Minibinder design against a Mycenaceae acyl-CoA-binding protein

The target is acyl-CoA-binding protein from Mycenaceae.

Target sequence: MAKEKFEAATEIAKNLPRHASLKRSGDDALYLYGYYMQATAGDNNTPRPGASLKAKWDAWNSAKGTPKEKACTMYVERVVKILTAAGDPESKRYLAQIEAAK

Starting binder sequence: MSILEKLDALIEELEEIKAEGSSDANREAFQALIDYEPLLEELIEVFEEHGAPEKGEELFDDLLASFDVEDYIEVFKAFHEAAEEVLNQ

Predicted structure:
């Protein structure tokens, strides 16, 4: 089960919102948001909002139907991908934290 | 209500959601954003009208990157600070 890895990845993502690899890509931010919401809240059942929130809503809605355990996996794999691509010493330390989580 | 008073109200609602700690907190937080969508539109206009569209874009990018109620609270506190600054010029 990826619950412990999901919690580790979430904590890492929250600690680096403005200055880490996660902040630099809007596509990555939206992908992570969509699967975070799918993992923690399940399917999006809300009406689509206007322009200010449309992107976040669309990201969550495109994860609709994904089982919560798989949504956790999708989230963790994307965080690992982002950190691997960044490749700096701090990102490598975060990767080790995720891999060690149990 | 002024834009600053609306921001205070949204922040208070988000803090109440966080304090409850419900398993539905993330769904409730997103619903609060939807309920306050007219405020988000007003904020865009305020920054544009006061010559600070880049500041508005920065804060909306931060909102885009936010995951949960704790992130939203920090972002909307930043909105409040920035809106107060441009309105006091």
């Amino acid at each position: 089960m990826a619950k412990e890895k999901f919690e580790a990845a979430t904590e890492i993502a929250k600690n680096l919102p403005r200055h880490a690899s996660l902040k630099r890509s809007g596509d990555d931010a939206l992908y992570l948001y969509g699967y975070y919401m799918q993992a923690t809240a399940g399917d999006n059942n809300t009406p689509r909002p206007g322009a200010s929130l449309k992107a976040k809503w669309d990201a969550w809605n495109s994860a609709k139907g994904t089982p919560k355990e798989k949504a956790c996996t999708m989230y963790v794999e994307r965080v690992v991908k982002i950190l691997t691509a960044a490749g700096d010493p701090e990102s490598k330390r975060y990767l080790a934290q995720i891999e060690a989580a149990k | 209500m002024s834009i600053l008073e609306k921001l205070d109200a949204l922040i208070e609602e988000l803090e109440e959601i966080k304090a409850e700690g419900s398993s539905d907190a993330n769904r409730e937080a997103f619903q609060a954003l939807i309920d306050y969508e007219p405020l988000l539109e007003e904020l865009i206009e305020v920054f544009e009208e006061h010559g600070a569209p880049e500041k508005g874009e920065e804060l909306f990018d931060d909102l885009l990157a936010s995951f949960d109620v704790e992130d939203y609270i920090e972002v909307f506190k930043a909105f409040h600070e920035a809106a107060e600054e441009v309105l006091n010029q």

All structures and binding outcomes here are predictions from computed models, not measurements.

The first mutant, E41D in binder helix 2, leaves predicted binding essentially unchanged. Glu41 only grazes target Ser52, whereas the shorter Asp41 forms a hydrogen bond with it. The new bond brings no clear advantage, and the starting design remains the running best.

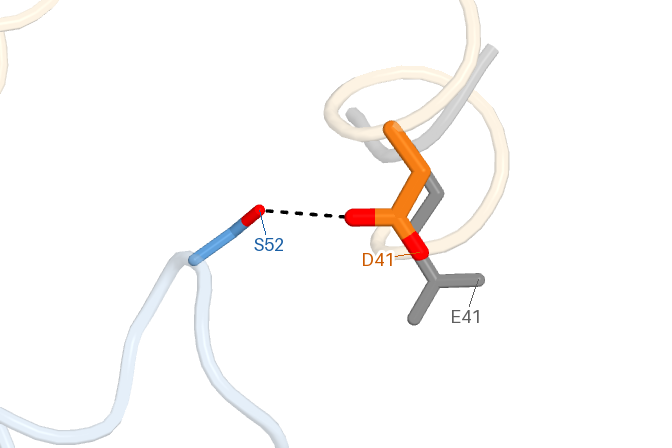
E41D beside target Ser52, with the old side chain in gray, the new one in orange and target residues in blue. Each close-up shows one of several predicted models, with close polar atoms joined by dashes; the text goes by what most predictions agree on, which may be fewer bonds.

E12A, in helix 1, is predicted to be neutral. Neither Glu12 nor Ala12 makes a lasting contact with the target, which probably explains the indifference. The mutation is not kept.

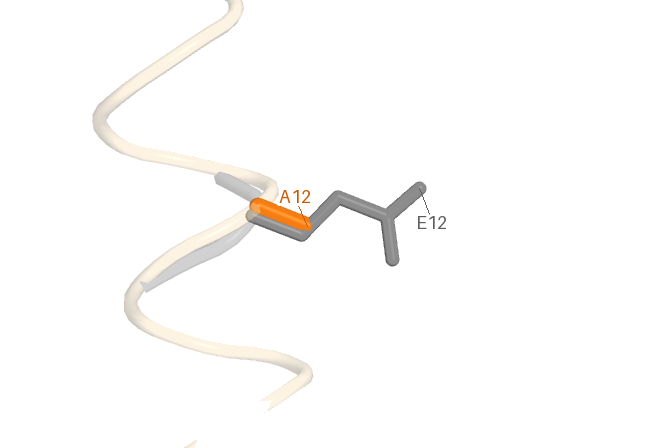
E12A, with no target residue near enough to draw.

With F67L, in the loop between helices 3 and 4, predicted binding is improved. Phe67 lies against target Ala13, Leu32 and Tyr36, while Leu67 rests on target Tyr33 and Tyr36. A compact, branched side chain may fit between these tyrosines more comfortably than a rigid ring. This mutant becomes the running best.

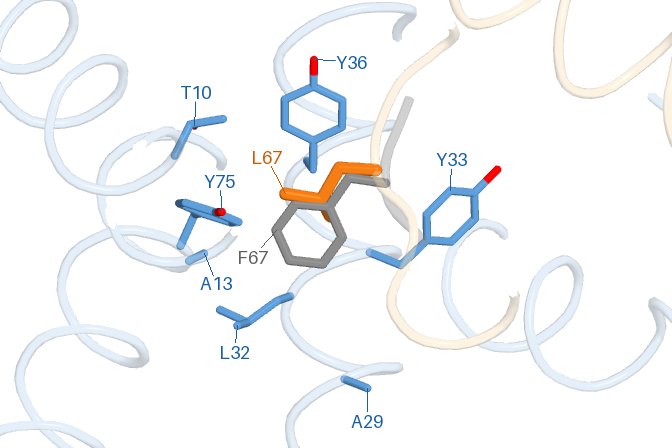
F67L among target residues including Ala13, Leu32, Tyr33 and Tyr36.

The double mutation L64A and Y72R is predicted to be severely damaging. In the running best, Leu64 of helix 3 touches target Gly26 and Leu30, and its backbone hydrogen-bonds to target Lys56. Tyr72 of helix 4 bonds to target Tyr33 and lies along Lys56. The mutant has no reliably modeled binding position. Lost packing and a positive charge beside that lysine are both plausible causes, but they cannot be separated, and the pair is dropped.

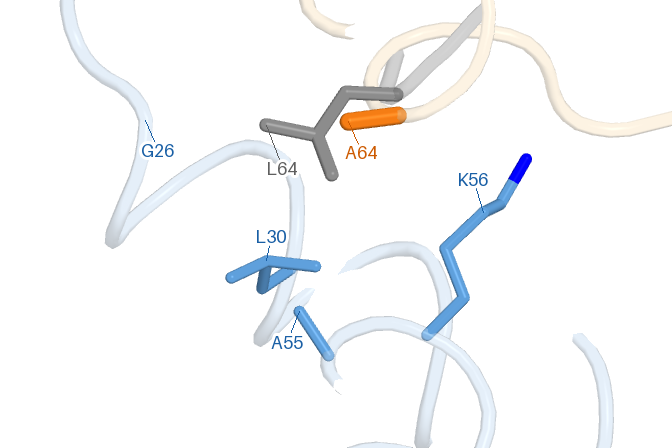
L64A near target Gly26, Leu30, Ala55 and Lys56.

Predicted affinity is lower with D71F in helix 4. Asp71 forms a salt bridge with target Lys14, whereas Phe71 can only lean against Lys14 and nearby Arg18. A bulky ring seems a poor match for this positively charged patch, so Asp71 stays.

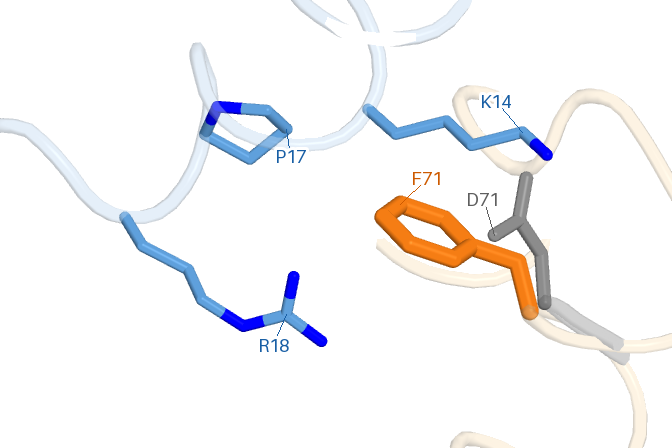
D71F beside target Lys14, Pro17 and Arg18.

D68Y, next to Leu67 in the binder loop, is computed to be unfavorable. Asp68 makes a salt bridge with target Lys14 and touches target Tyr36. Tyr68 reaches further, adding hydrogen bonds to target Tyr75 and the backbone of Thr10, but it cannot pair charges. Binder Asp71 also loses its bridge to Lys14, and binder Phe30 and Tyr72 lose contact with target Tyr33. The additions apparently fail to repay these losses, and the running best stands.

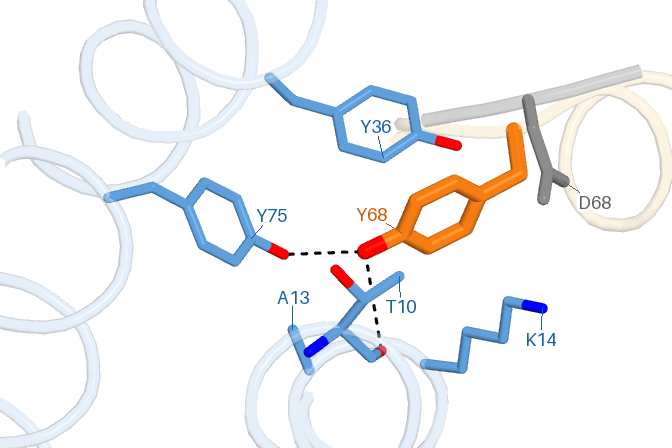
D68Y with target Thr10, Ala13, Lys14, Tyr36 and Tyr75.

A29T, in helix 2, is predicted to be beneficial. Neither the alanine nor the threonine has a stable contact with the target. Elsewhere, binder Tyr72 moves its hydrogen bond from target Tyr33 to Lys56, and binder Asp68 stops touching target Tyr36. The effect may be indirect, as the contacts offer no clear explanation. Thr29 joins Leu67 in the running best.

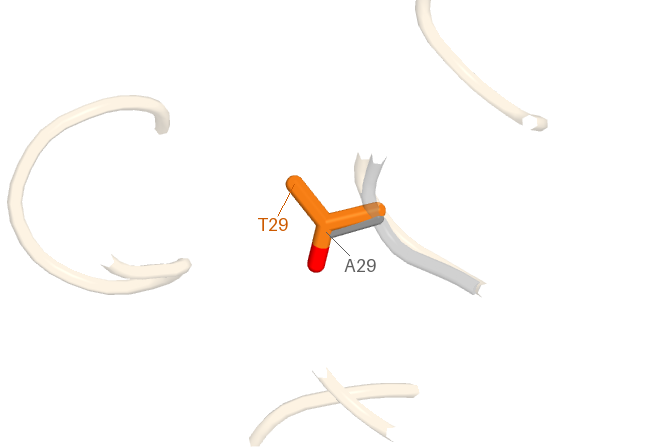
A29T, with no target residue within drawing range.

L64K is predicted to be tolerated. Lys64 keeps the leucine's contacts with target Ala29 and Leu30 and the backbone bond to target Lys56, and it also touches target Gly26. The lysine's hydrocarbon stem can probably stand in for leucine here. With no clear gain, Leu64 is retained.

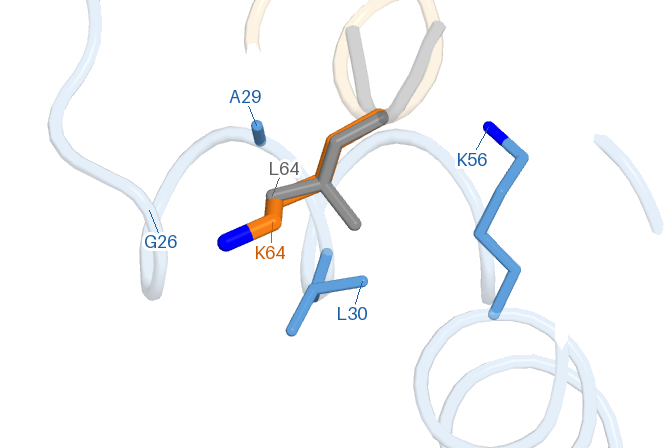
L64K against target Gly26, Ala29, Leu30 and Lys56.

Predicted binding is reduced by D68I. Ile68 sits against target Lys14 and Tyr36 but gives up the aspartate's salt bridge to Lys14. Together with the tyrosine mutant, this suggests that charge pairing is worth more here than added nonpolar contact. Asp68 stays.

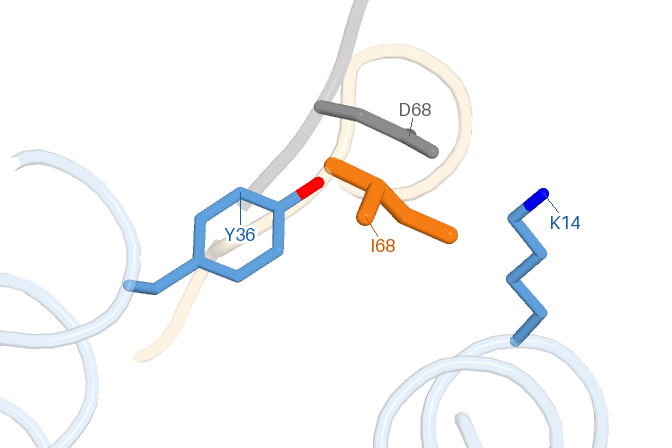
D68I beside target Lys14 and Tyr36.

Combining L63H with D68Y makes predicted affinity much lower. His63, in helix 3, preserves the leucine's backbone bond to target Lys56. Tyr68 bonds to target Thr10 but again forfeits the bridge to Lys14. Binder Leu64 also comes away from target Leu30, and binder Tyr72 from Lys56. D68Y was already unfavorable alone on an earlier design, but the histidine's share is unknown. Neither mutation is kept.

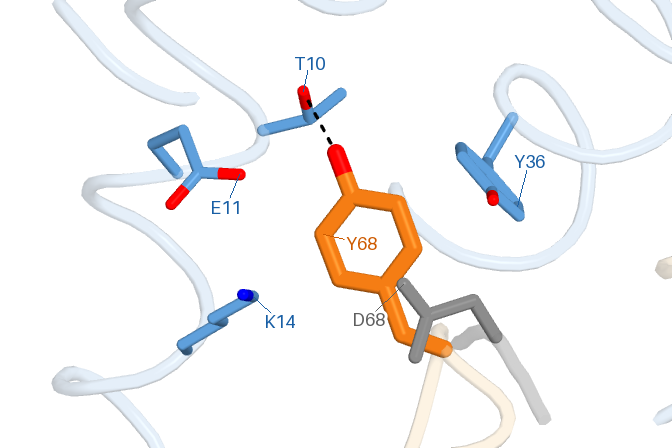
D68Y in the double mutant, with target Thr10, Glu11, Lys14 and Tyr36.

The helix 4 pair D71M and A78D is computed to be favorable. In the current model Asp71 only brushes target Lys14, while Met71 settles against it, plausibly along the lysine's hydrocarbon stem. Position 78 has no persistent target contact as either residue. The methionine offers the more visible explanation, but the gain belongs to the pair, and both enter the running best.

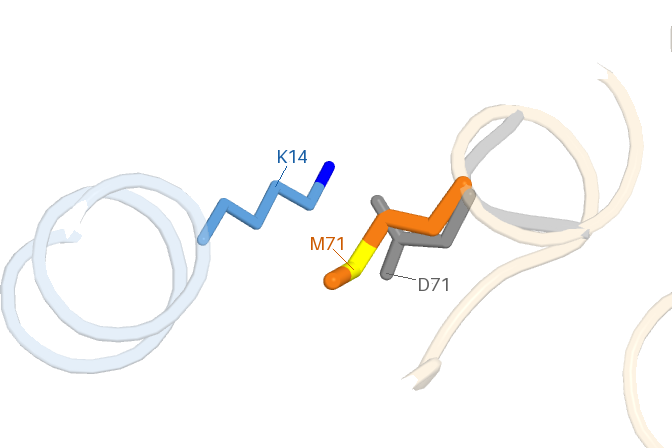
D71M next to target Lys14.

L33T with E41Q, both in helix 2, is predicted to be strongly deleterious. In the running best, Leu33 makes a nonpolar contact with target Leu53, and Glu41 now hydrogen-bonds to target Ser52. The mutant cannot be placed on the target with confidence. A small polar threonine may cover Leu53 poorly, and glutamine may be a weaker partner for the serine, but neither is tested alone. Both are discarded.

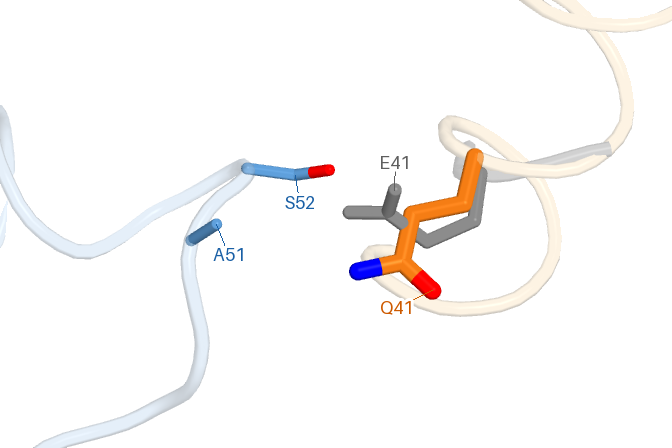
E41Q near target Ala51 and Ser52, with the mutant laid onto the earlier design's pose.

For A65P, at the end of helix 3, predicted binding is about the same. Ala65 skims target Arg24, Ala29 and Lys56, while Pro65 meets target Pro17. Binder Glu37 also trades packing with target Gly50 for contacts with Ala51. The interface seems to absorb the shift, and Ala65 is retained.

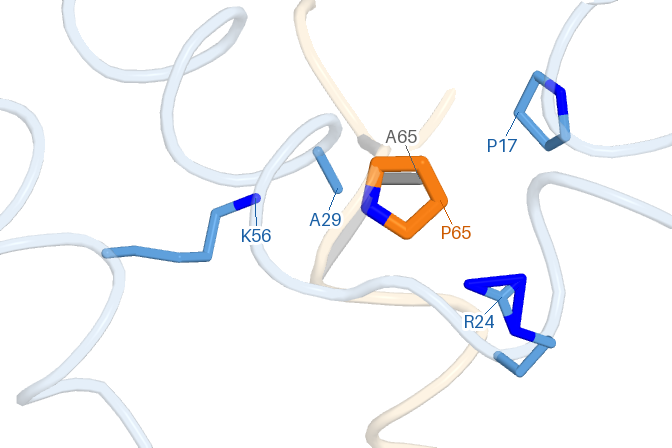
A65P with target Pro17, Arg24, Ala29 and Lys56.

L33F together with L67M is computed to be highly unfavorable. Phe33 still touches target Leu53, as the leucine does. Met67 keeps target Tyr36 but exchanges Tyr33 for Tyr75, and binder Tyr72 no longer lies against target Lys56. Crowding by the ring or a poorer fit of the methionine could be responsible. Both leucines stay.

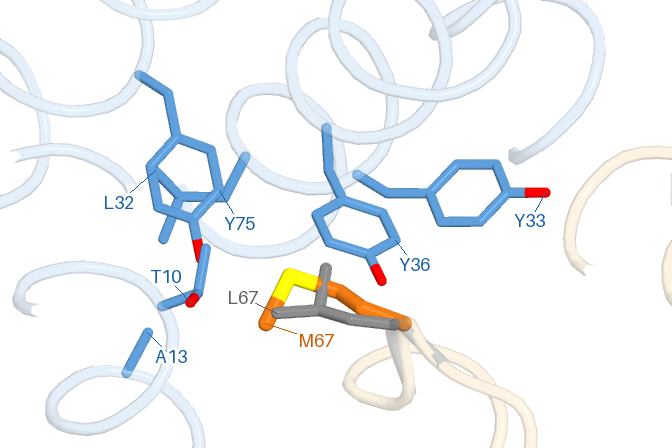
L67M among target residues including Tyr33, Tyr36 and Tyr75.

M71E is predicted to be deleterious. Glu71 lies against target Lys14, as Met71 does, but forms no salt bridge despite its charge. An uncharged, flexible chain may suit this spot better, since binder Asp68 already pairs with the lysine. The running best keeps Met71.

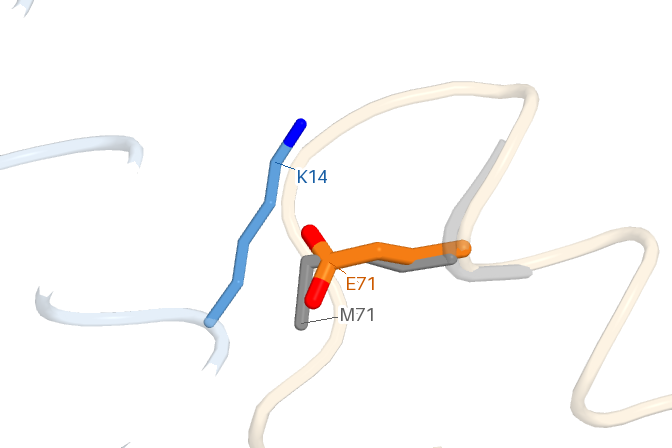
M71E beside target Lys14.

Under M71F, predicted binding is greatly reduced. Phe71 makes only glancing contact with target Lys14, while binder Leu40 loses its packing with target Ser52 and binder Tyr72 with target Lys56. The ring may disturb how the whole binder sits, in keeping with the earlier result for D71F. It is not adopted.

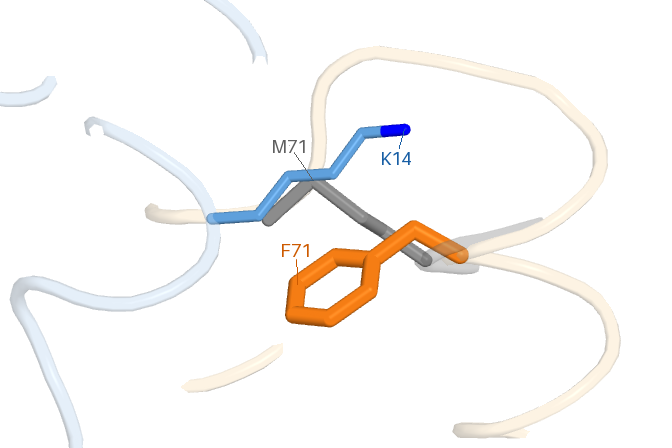
M71F near target Lys14.

D68P combined with M71Y is predicted to be very damaging. Pro68 touches target Lys14 without the aspartate's salt bridge, and Tyr71 hardly reaches the lysine that Met71 rests on. Both mutations resemble ones that were unfavorable singly, so either or both may contribute. The pair is set aside.

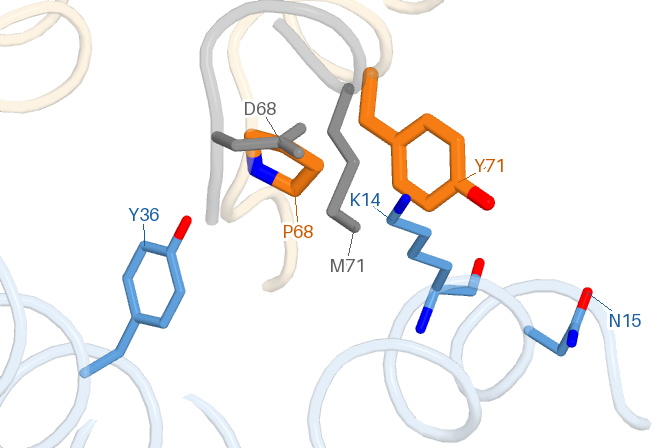
D68P and M71Y with target Lys14, Asn15 and Tyr36.

S23D, in the loop before helix 2, leaves predicted affinity about where it was. Ser23 is just within reach of target Thr40, and Asp23 has no consistent target contact. This position appears peripheral, and the mutation is not kept.

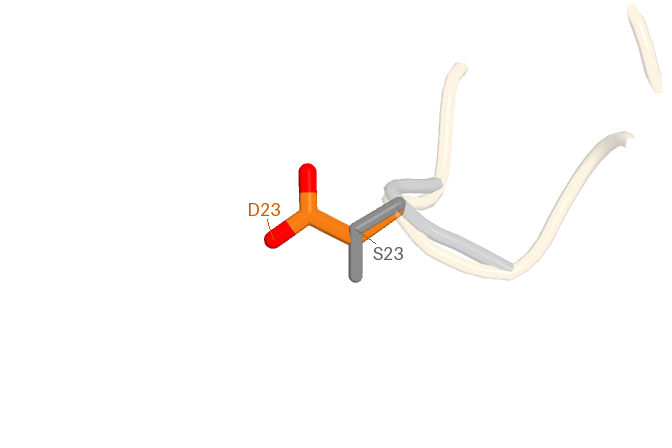
S23D, with no target residue close enough to show.

The best design overall carries A29T, F67L, D71M and A78D. Its predicted binding is greatly improved over the start, and its interface is modeled with confidence.

Final binder sequence: MSILEKLDALIEELEEIKAEGSSDANRETFQALIDYEPLLEELIEVFEEHGAPEKGEELFDDLLASLDVEMYIEVFKDFHEAAEEVLNQ

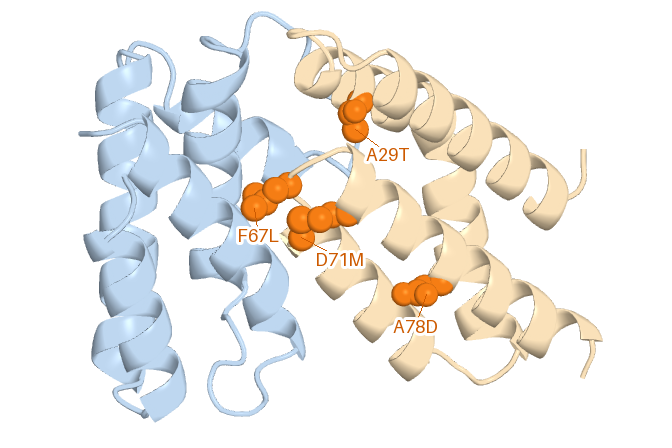
The final complex, with the target in pale blue, the binder in pale orange and the side chains that differ from the start as orange spheres.

The predictions favor a binder that combines nonpolar packing with well-placed polar contacts. On helix 2, Asn26 hydrogen-bonds to target Tyr36 and Thr40, Arg27 bonds to the backbone of target Ala41 and Asp43, and Phe30 lies against target Trp57 and Trp60. Binder Leu33, Ile34 and Leu40 gather around target Leu53, while binder Glu37 and Glu41 bond to the target loop at Gly50 and Ser52. Most of these positions were never mutated, so their roles rest on the model alone. Position 41 accepts either acid.

Target Lys56 is held by the backbone of binder residues 63, 64 and 66 and by binder Tyr72. Position 64 accepts leucine or lysine, both long enough to reach target Leu30. Against target Tyr33 and Tyr36, the predictions prefer leucine to phenylalanine at binder position 67. At target Lys14, they favor Asp68 for the salt bridge and a flexible, nonpolar Met71 alongside it. Binder Thr29 is worth keeping, as is Asp78, which was tested only with Met71, although neither has a steady target contact.

The predictions argue against uncharged replacements for Asp68 and against aromatic rings or glutamate at position 71. They also urge caution with binder Leu33 and Tyr72, which were changed only in double mutants with much lower predicted affinity. An extra contact or hydrogen bond is not enough reason to keep a mutation, especially when it costs the salt bridge from Asp68 to target Lys14.